# Side-chain preferences of an antibody Fv against a DUF3221 protein

The target is a DUF3221 domain-containing protein from Flavobacteriaceae: MKAKLIIIAIAFLSLTSFTTTETLVVSGVYKGVVEYDYVFAVAEEGAKENMLFQYVSEEALESFDLESDDYVGSQFTVTYEKTTEMSEDEEGNEIEIQVLTITGLELND

The starting binder is an antibody Fv with a heavy and a light variable domain: VH: EVQLVQSGAEVKKPGASVKVSCKASGYTSTRRFIHWVRQAPGQGLEWIGGIAPRNGKTIYRRKFQGRVTMTADTSTSTVYMELSSLRSEDTAVYYCARVYQRYLLYWGQGTLVTVSS VL: DVQVTQSPSSLSASVGDRVTITCRSSQSFLSPLIELGFSWYLHKPGKAPQLLIYVASKRASGVPDRFSGSGSGTDFTLTISSLQPEDFATYYCMQLISDSITFGQGTKVEIK

Co-folded model of the target and the binder:
């Protein structure tokens, strides 16, 4: 019983800000860099949607240098981390902040 | 071997304008922001603004809003920063720098602009 | 407007000393973008600024191991573990967030 109360209290004390990370995989066509982000067109149920990735790991860039235009139009399998931070604005409303980091790239045929 | 090569030093009178060029060569995407940063004598680095050449989007620091114009010629991989209504306080070395992700990796050699009567 | 407060403004140290420079962002809430957009630069007279540290803690290519960056949230630190004669320069932190750039005021490191 005390362990459940401690867990609830710790979770409650963390409600104003916490970070979660999950690893995901998606397939898409590289559209190039725009301003600060790497852009992939991802097909979902026949519709194309752009996914914006804020960071690419050094390892992934060593495999495929996405700063180059050479890969624009190429299809990749993209391994990435989604980092979600839950925080509060000045009014106490919950804010979700997402950062997508590419950690692996495989060029598809 | 990305290089940013800037135009040469300029001497201007107060009230004039100056236009500094920054030409990218080697492996460089024209889609990233190119930022302009200056350093006046005895002062720190000061951000002026930036341009994303392919879509023409500009961002200017509020202090320079109304006096600075950034343009791009993607056919020559060149960006320009024009600063008008020059004052003696605008005497500085002006740098262009290219964004890589969210940091400034490639820098031009700097352009000295001297504003004196 | 985001402000970045850098300290100290100058310091004097001997070869071999450990040097610590700090920056604090005025950003009012935590975001992973604060760290992703946080970097450190070395600037010597007559040369362009040189990237030392990016993503708060990663060394740029060719930067010696004596340079390290750390920090999270709004507080960031550059450490030079054993100061060398070539390390006298002015150091700047930089934050890129919301498409805007803010430099710290700079720290002049003098070897003496």
């Amino acid at each position: 019983m005390k362990a459940k109360l401690i867990i609830i209290a710790i979770a409650f004390l963390s409600l104003t800000s916490f970070t979660t990370t999950e690893t995901l995989v998606v397939s898409g066509v590289y559209k190039g860099v725009v301003e600060y982000d790497y852009v992939f067109a991802v097909a979902e149920e026949g519709a194309k949607e752009n996914m914006l990735f804020q960071y690419v790991s050094e390892e992934a860039l060593e495999s495929f240098d996405l700063e180059s235009d050479d890969y624009v139009g190429s299809q990749f399998t993209v391994t990435y981390e989604k980092t979600t931070e839950m925080s509060e604005d000045e009014e106490g409303n919950e804010i979700e902040i997402q950062v997508l980091t590419i950690t692996g790239l495989e060029l598809n045929d | 071997e990305v290089q940013l090569v800037q135009s040469g030093a300029e001497v201007k009178k107060p009230g004039a304008s100056v236009k500094v060029s920054c030409k990218a060569s080697g492996y460089t995407s024209t889609r990233r922001f190119i930022h302009w940063v200056r350093q006046a004598p005895g002062q720190g680095l000061e951000w002026i603004g930036g341009i994303a050449p392919r879509n023409g989007k500009t961002i200017y620091r509020r202090k320079f809003q109304g006096r600075v114009t950034m343009t791009a010629d993607t056919s020559t991989s060149t960006v320009y920063m024009e600063l008008s209504s020059l004052r003696s306080e605008d005497t500085a070395v002006y740098y262009c720098a290219r964004v890589y992700q969210r940091y400034l990796l490639y820098w031009g050699q700097g352009t000295l602009v001297t504003v004196s009567s | 407007d985001v402000q970045v407060t850098q300290s100290p403004s100058s310091l004097s140290a001997s070869v071999g000393d450990r040097v610590t420079i700090t920056c604090r962002s005025s950003q009012s809430f935590l975001s992973p973008l604060i760290e992703l957009g946080f970097s450190w630069y070395l600037h010597k007279p007559g040369k362009a600024p040189q990237l030392l540290i990016y993503v708060a803690s990663k060394r740029a290519s060719g930067v010696p191991d004596r340079f390290s960056g750390s920090g999270s949230g709004t507080d960031f630190t550059l450490t030079i573990s054993s100061l060398q004669p070539e390390d006298f320069a002015t150091y700047y932190c930089m934050q890129l967030i919301s498409d805007s750039i803010t430099f710290g005021q700079g720290t002049k490191v003098e070897i003496k």

Binder residues carry the prefix H: or L: for the heavy or light chain, and target residues carry none. Numbering runs sequentially along each chain and follows no antibody scheme. All structures and binding effects described here are predicted by computation, and none has been measured.

The site mixes acidic side chains, including E35, D37, E58 and E67, with the tyrosines Y36, Y38 and Y55. In the starting model, CDR-H1 lies along V33, E35 and Y36, while CDR-H3 reaches from Y36 to Q54, Y55 and E67. The light chain shares Y36 and Y55 and extends to strands bearing E85, I97 and V99. Each step edits the best design so far and is compared with it.

## 1. H:R102H + L:L33V

This pair is expected to reduce affinity sharply. In CDR-H3, H:R102 forms a salt bridge with D37, hydrogen-bonds to the Q54 backbone and lies against Y36 and Q54, while L:L33 in CDR-L1 touches V99. The variant cannot be placed reliably on the target. Histidine, shorter and mostly neutral, probably cannot replace the arginine, but the smaller valine may also contribute. Neither edit is kept.

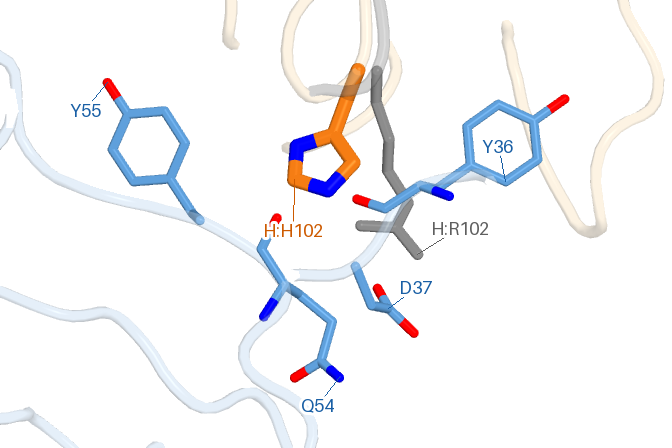
H:R102H laid onto the earlier design's pose, with the old side chain gray, the new one orange and target residues Y36, D37, Q54 and Y55 blue. Here and below, any dashes link polar atoms that lie close in one sampled model; the description keeps to bonds found in a majority of the models.

## 2. H:Q101H

Histidine at the neighbouring CDR-H3 position is also expected to reduce affinity greatly. H:Q101 rests against Y38 and Y55 and hydrogen-bonds to Y38 and the V56 backbone. No dependable pose emerges for the variant, perhaps because a rigid ring cannot put its polar atoms where the flexible amide does. Glutamine stays.

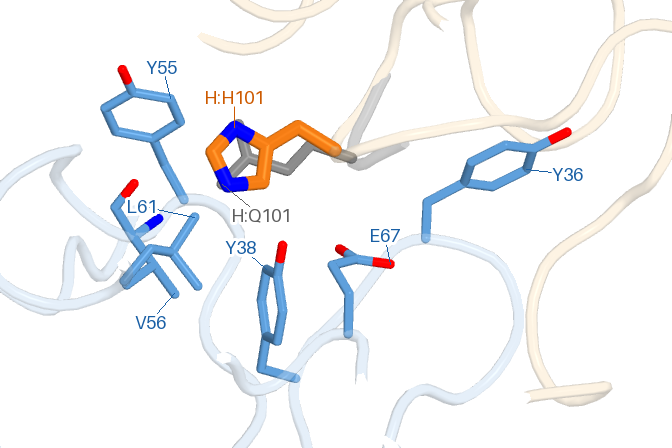
H:Q101H with target residues Y36, Y38, Y55, V56, L61 and E67.

## 3. H:S29D

This CDR-H1 edit is expected to leave affinity about the same. The serine only grazes V33, E67 and D69. Aspartate settles against V33 but brings its negative charge near D69, and L:K58 loses a hydrogen bond to Y55. The gain and the costs may cancel, and the starting design remains the best so far.

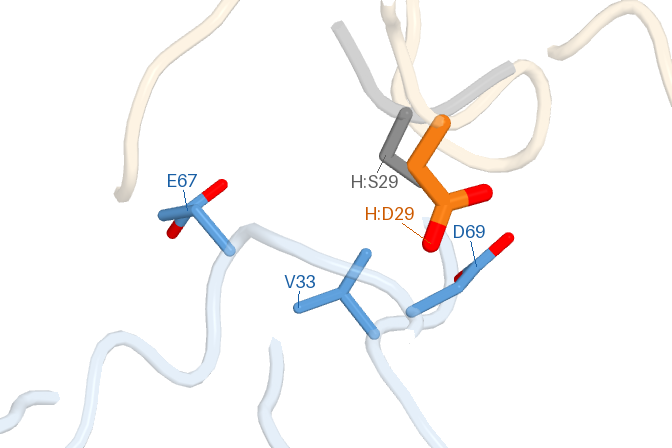
H:S29D beside target residues V33, E67 and D69.

## 4. H:K57H + L:V55W

Together these edits are expected to reduce affinity. H:K57 in CDR-H2 forms a salt bridge with E35, and L:V55 in CDR-L2 sits against the target's Y55. The variant's pose is uncertain, so its contacts cannot be read. A lost charge pair and crowding by tryptophan are both plausible causes, and both edits are dropped.

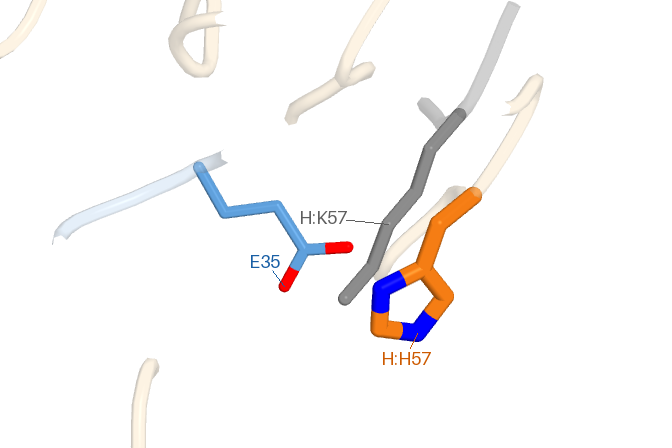
H:K57H with target residue E35.

## 5. H:Y100R

Arginine at this CDR-H3 position is expected to enhance affinity. The tyrosine lies against L61 and E67, whereas arginine keeps the E67 contact and forms a salt bridge with E58. A positive charge probably suits this acidic patch better than a neutral ring. Elsewhere, H:S29 gains a hydrogen bond to D69 and L:F29 meets D89, although several hydrogen bonds disappear, including that between H:Q101 and Y38. The edit is carried forward.

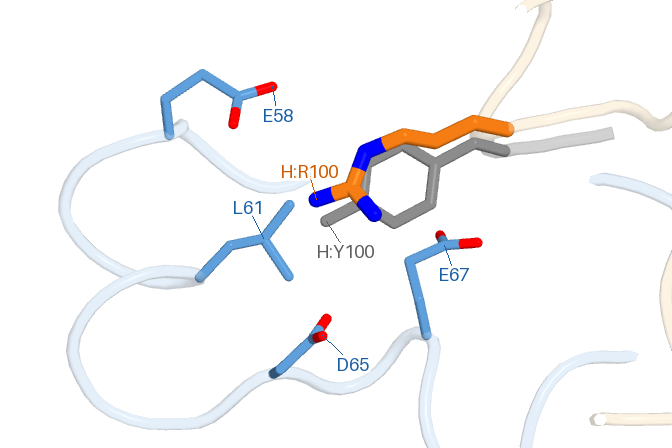
H:Y100R among target residues E58, L61, D65 and E67.

## 6. H:F33Y + L:L96R

A large reduction in affinity is expected from this pair. H:F33 in CDR-H1 and L:L96 in CDR-L3 both touch Y36, as do their replacements, and the new tyrosine also reaches E35. Farther away, H:Y27 loses a hydrogen bond to the E67 backbone and L:F29 leaves E90. These modest changes do not readily explain the size of the effect. Burying a charge or a hydroxyl beside Y36 may be costly, but the edits are not tested separately, and neither is retained.

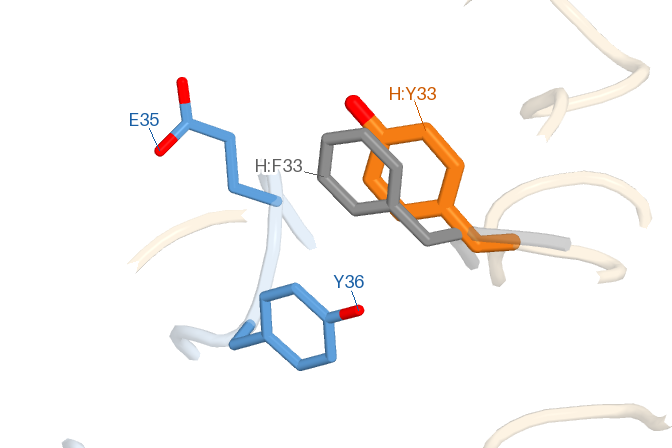
H:F33Y with target residues E35 and Y36.

## 7. H:Y27H

Affinity is expected to hold roughly steady with this CDR-H1 edit. The tyrosine lies against E67 and S68 and hydrogen-bonds to their backbones, while histidine makes no lasting contact with the target. Those interactions therefore seem to contribute little in this design. The best design so far keeps its tyrosine.

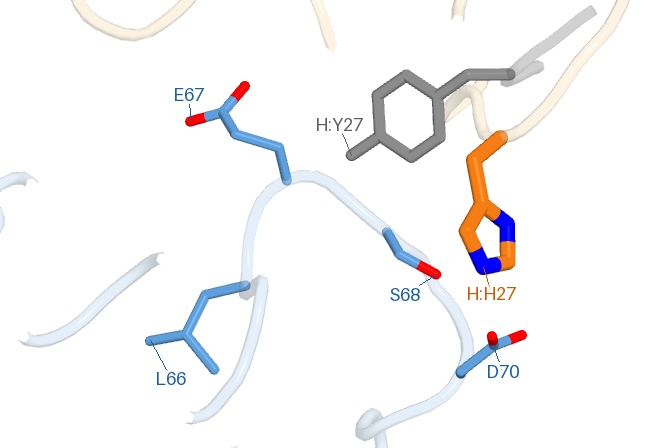
H:Y27H near target residues L66, E67, S68 and D70.

## 8. H:Q101L

Leucine here is expected to reduce affinity severely. The glutamine now touches Y55 and L61 and still hydrogen-bonds to the V56 backbone, whereas the variant has no reliable pose. Leucine is similar in size but cannot make that bond. Taken with step 2, this suggests that both the polarity and the shape of the amide matter. The edit is discarded.

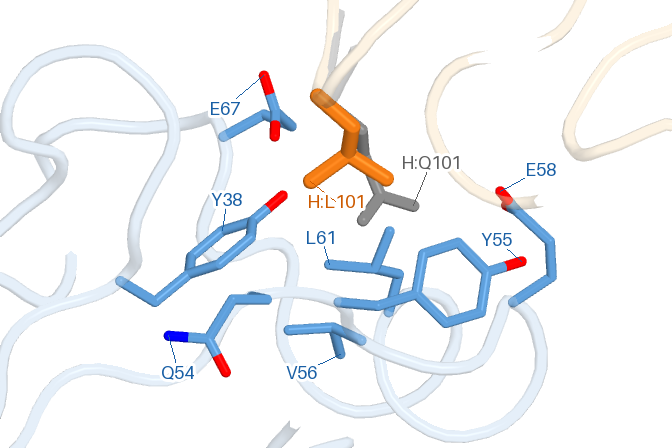
H:Q101L laid onto the earlier design's pose, with target residues including Y38, Y55, V56 and L61.

## 9. H:S29Y + H:R102L

This combination is expected to reduce affinity greatly and is set aside. It removes the serine that bonds to D69 and the arginine that engages Y36, D37 and Q54, and the resulting complex cannot be modelled with confidence. As in step 1, losing the D37 salt bridge is a reasonable explanation, although neither step changes H:R102 alone.

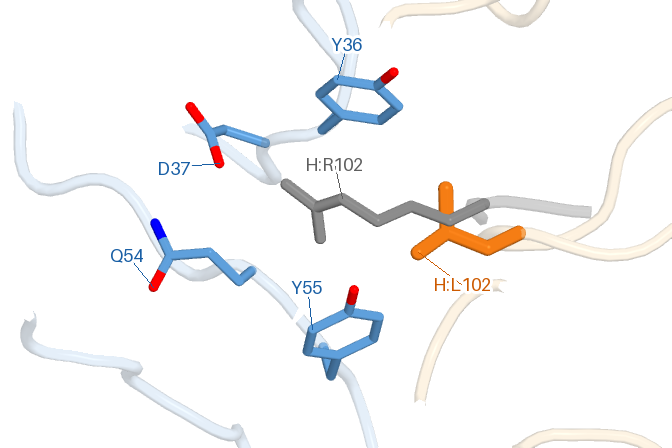
H:R102L with target residues Y36, D37, Q54 and Y55.

## 10. H:A52V + L:S98Y

These two larger side chains are expected to enhance affinity. In CDR-H2, H:A52 has no stable target contact, and valine only brushes E35. In CDR-L3, serine and tyrosine alike scarcely reach Y36. Elsewhere, L:L33 gains contact with V99, while H:Y27 loses its bonds to the E67 and S68 backbones. The direct contacts do not explain the gain, which might reflect better support of the loops. Both edits are carried forward.

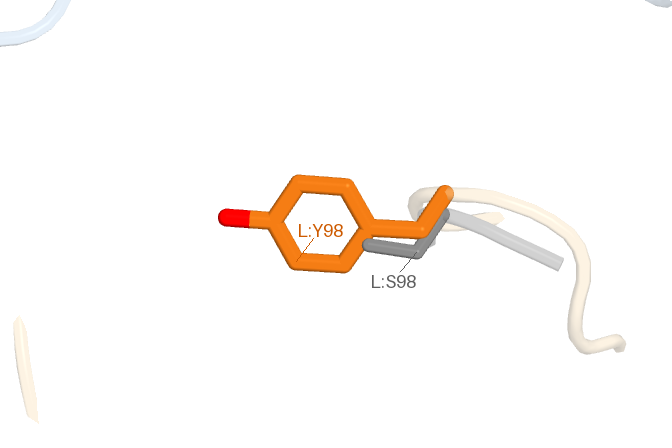
L:S98Y, with no target residue close enough to be drawn.

## 11. H:H35A

Trimming this CDR-H1 histidine is expected to reduce affinity sharply. H:H35 hydrogen-bonds to Y36, whereas alanine makes no persistent contact. H:F33 also loses its hold on E35 and Y36, and H:R32 its bond to the E35 backbone. The histidine thus appears to help seat the surrounding loop, and it stays.

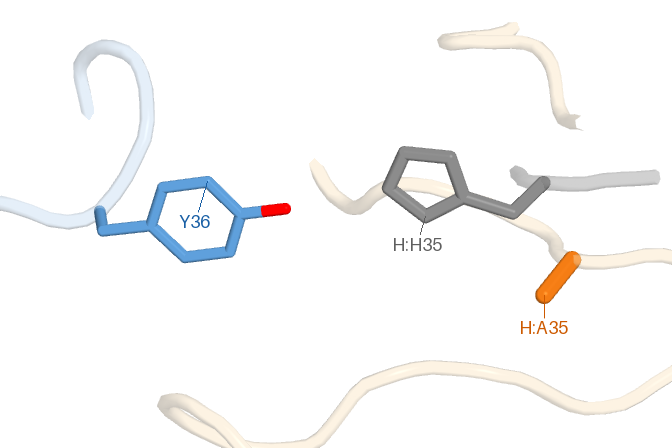
H:H35A with target residue Y36.

## 12. H:F33T + H:R100Y

Reduced affinity is expected from this pair. H:F33 lies against E35 and Y36, while threonine hardly reaches Y36. Restoring H:Y100 trades the E58 salt bridge for contact with L61, and H:Y103 also loses its hydrogen bond to E58. New contacts from H:Q101 and H:R102 apparently do not compensate. Step 5 suggests that the reversion contributes, leaving the share of H:F33T unresolved. Neither edit is kept.

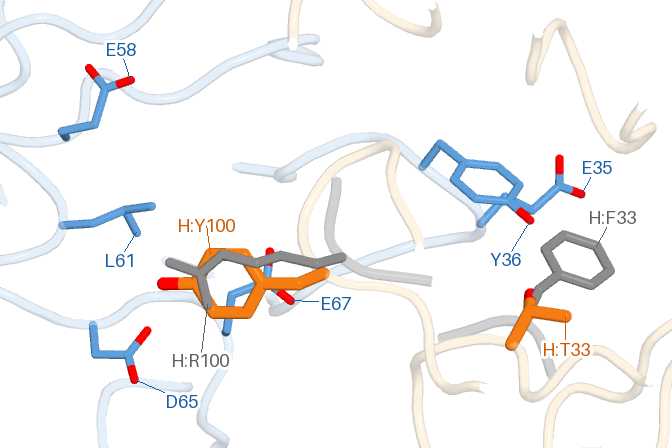
H:R100Y and H:F33T with target residues E35, Y36, E58, L61, D65 and E67.

## 13. L:L96V

This conservative CDR-L3 edit is expected to reduce affinity. Both leucine and valine touch Y36, so the contacts offer no clear reason. The shorter, β-branched valine may fit the ring less closely. Leucine is retained.

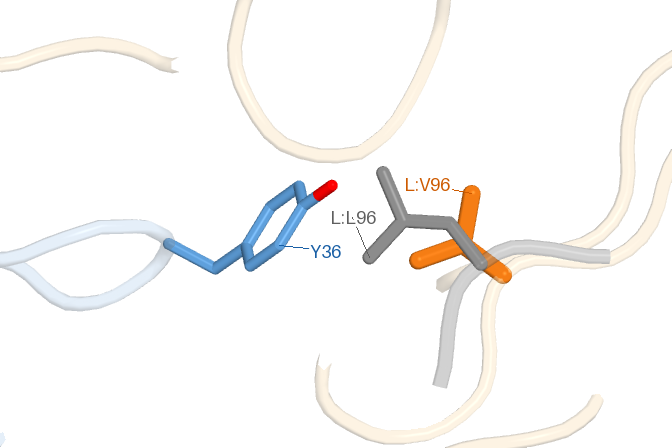
L:L96V beside target residue Y36.

## 14. H:R32V

Valine at this CDR-H1 position is expected to enhance affinity. The arginine touches V33, hydrogen-bonds to Y38 and the E35 backbone, and forms a salt bridge with E67. Valine simply rests against V33 and E67.

The loop's other contacts change too. H:Y27 gains a hydrogen bond to D65, and H:T28 meets D69 backbone to backbone, while H:S29 and H:R31 give up their bonds to D69. A compact side chain may let the loop sit more favourably and avoid the cost of stripping water from arginine. The edit joins the best design so far.

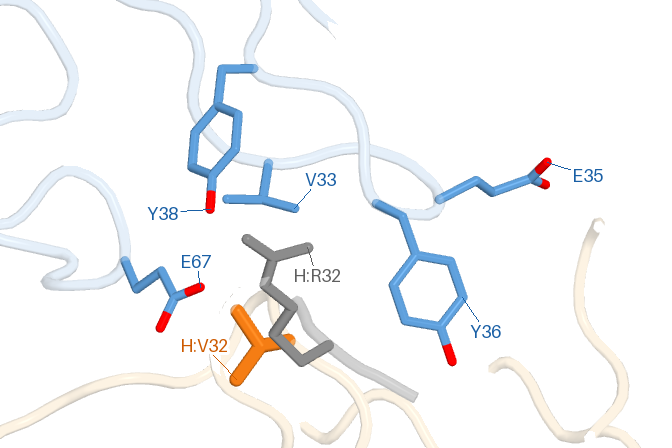
H:R32V among target residues V33, E35, Y36, Y38 and E67.

## 15. H:S29D

In this background, the edit from step 3 is expected to reduce affinity greatly. The serine now hydrogen-bonds to the E67 backbone, whereas aspartate only skims V33 and E67. H:T28 and H:T30 lose their backbone hydrogen bonds to D69, although H:R31 gains bonds to K31 and E35. The rearranged loop seems less able to accommodate a negative charge near E67 and D69, so tolerance in one design need not carry over to another. Serine stays.

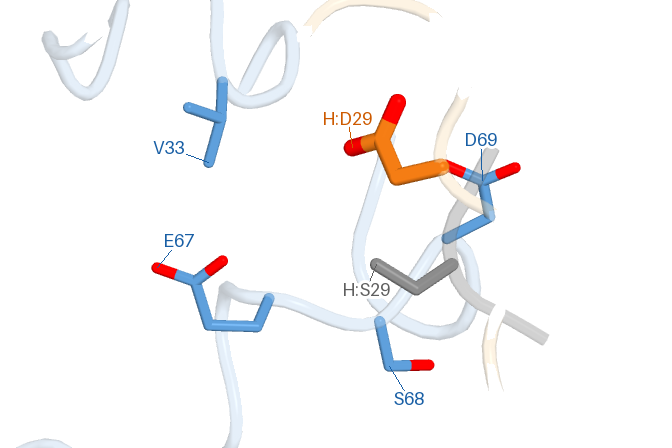
H:S29D with target residues V33, E67, S68 and D69.

## The resulting design and the target's preferences

The best design overall is the one from step 14: VH: EVQLVQSGAEVKKPGASVKVSCKASGYTSTRVFIHWVRQAPGQGLEWIGGIVPRNGKTIYRRKFQGRVTMTADTSTSTVYMELSSLRSEDTAVYYCARVRQRYLLYWGQGTLVTVSS VL: DVQVTQSPSSLSASVGDRVTITCRSSQSFLSPLIELGFSWYLHKPGKAPQLLIYVASKRASGVPDRFSGSGSGTDFTLTISSLQPEDFATYYCMQLIYDSITFGQGTKVEIK

It carries H:R32V + H:A52V + H:Y100R + L:S98Y, which together are expected to enhance affinity greatly over the start. Its interface is predicted with confidence.

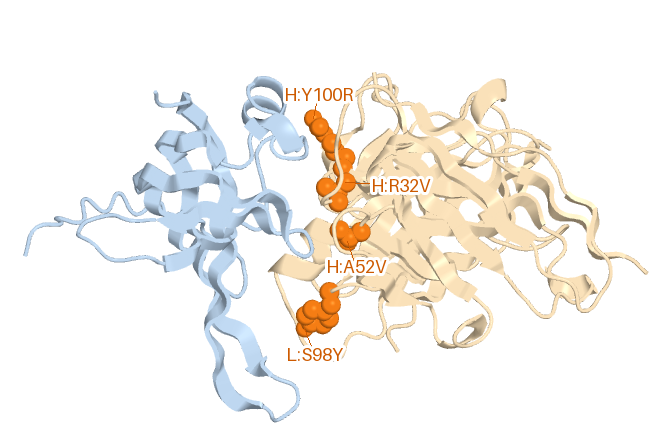
The whole final complex, with the target pale blue, the binder pale orange and the side chains that differ from the start as orange spheres.

The predictions favour a CDR-H3 that meets the acidic surface with positive charge. In the final model, H:R98 pairs with E67, H:R102 with D37, and H:R100 with D65 in place of its earlier partner E58. The evidence is most direct for H:R100, since H:R102 is changed only in pairs and H:R98 is untested. At H:Q101, which bonds to the V56 backbone, glutamine is strongly preferred to histidine or leucine.

Around Y36, the predictions favour a hydrogen bond from H:H35 and nonpolar packing from H:F33, H:V99 and L:L96. Shortening H:H35 or L:L96 is disfavoured, as is the paired addition of a hydroxyl and a charge there. H:V52 with L:Y98 is supported only as a pair, and the same holds for keeping H:K57 against E35 with L:V55 against Y55.

Positive charge is not favoured everywhere. In CDR-H1, the models prefer the compact H:V32 to a salt-bridging arginine, with the loop backbone engaging D69. Once the loop sits this way, they favour keeping the small, neutral H:S29 and avoiding an acidic side chain beside E67 and D69.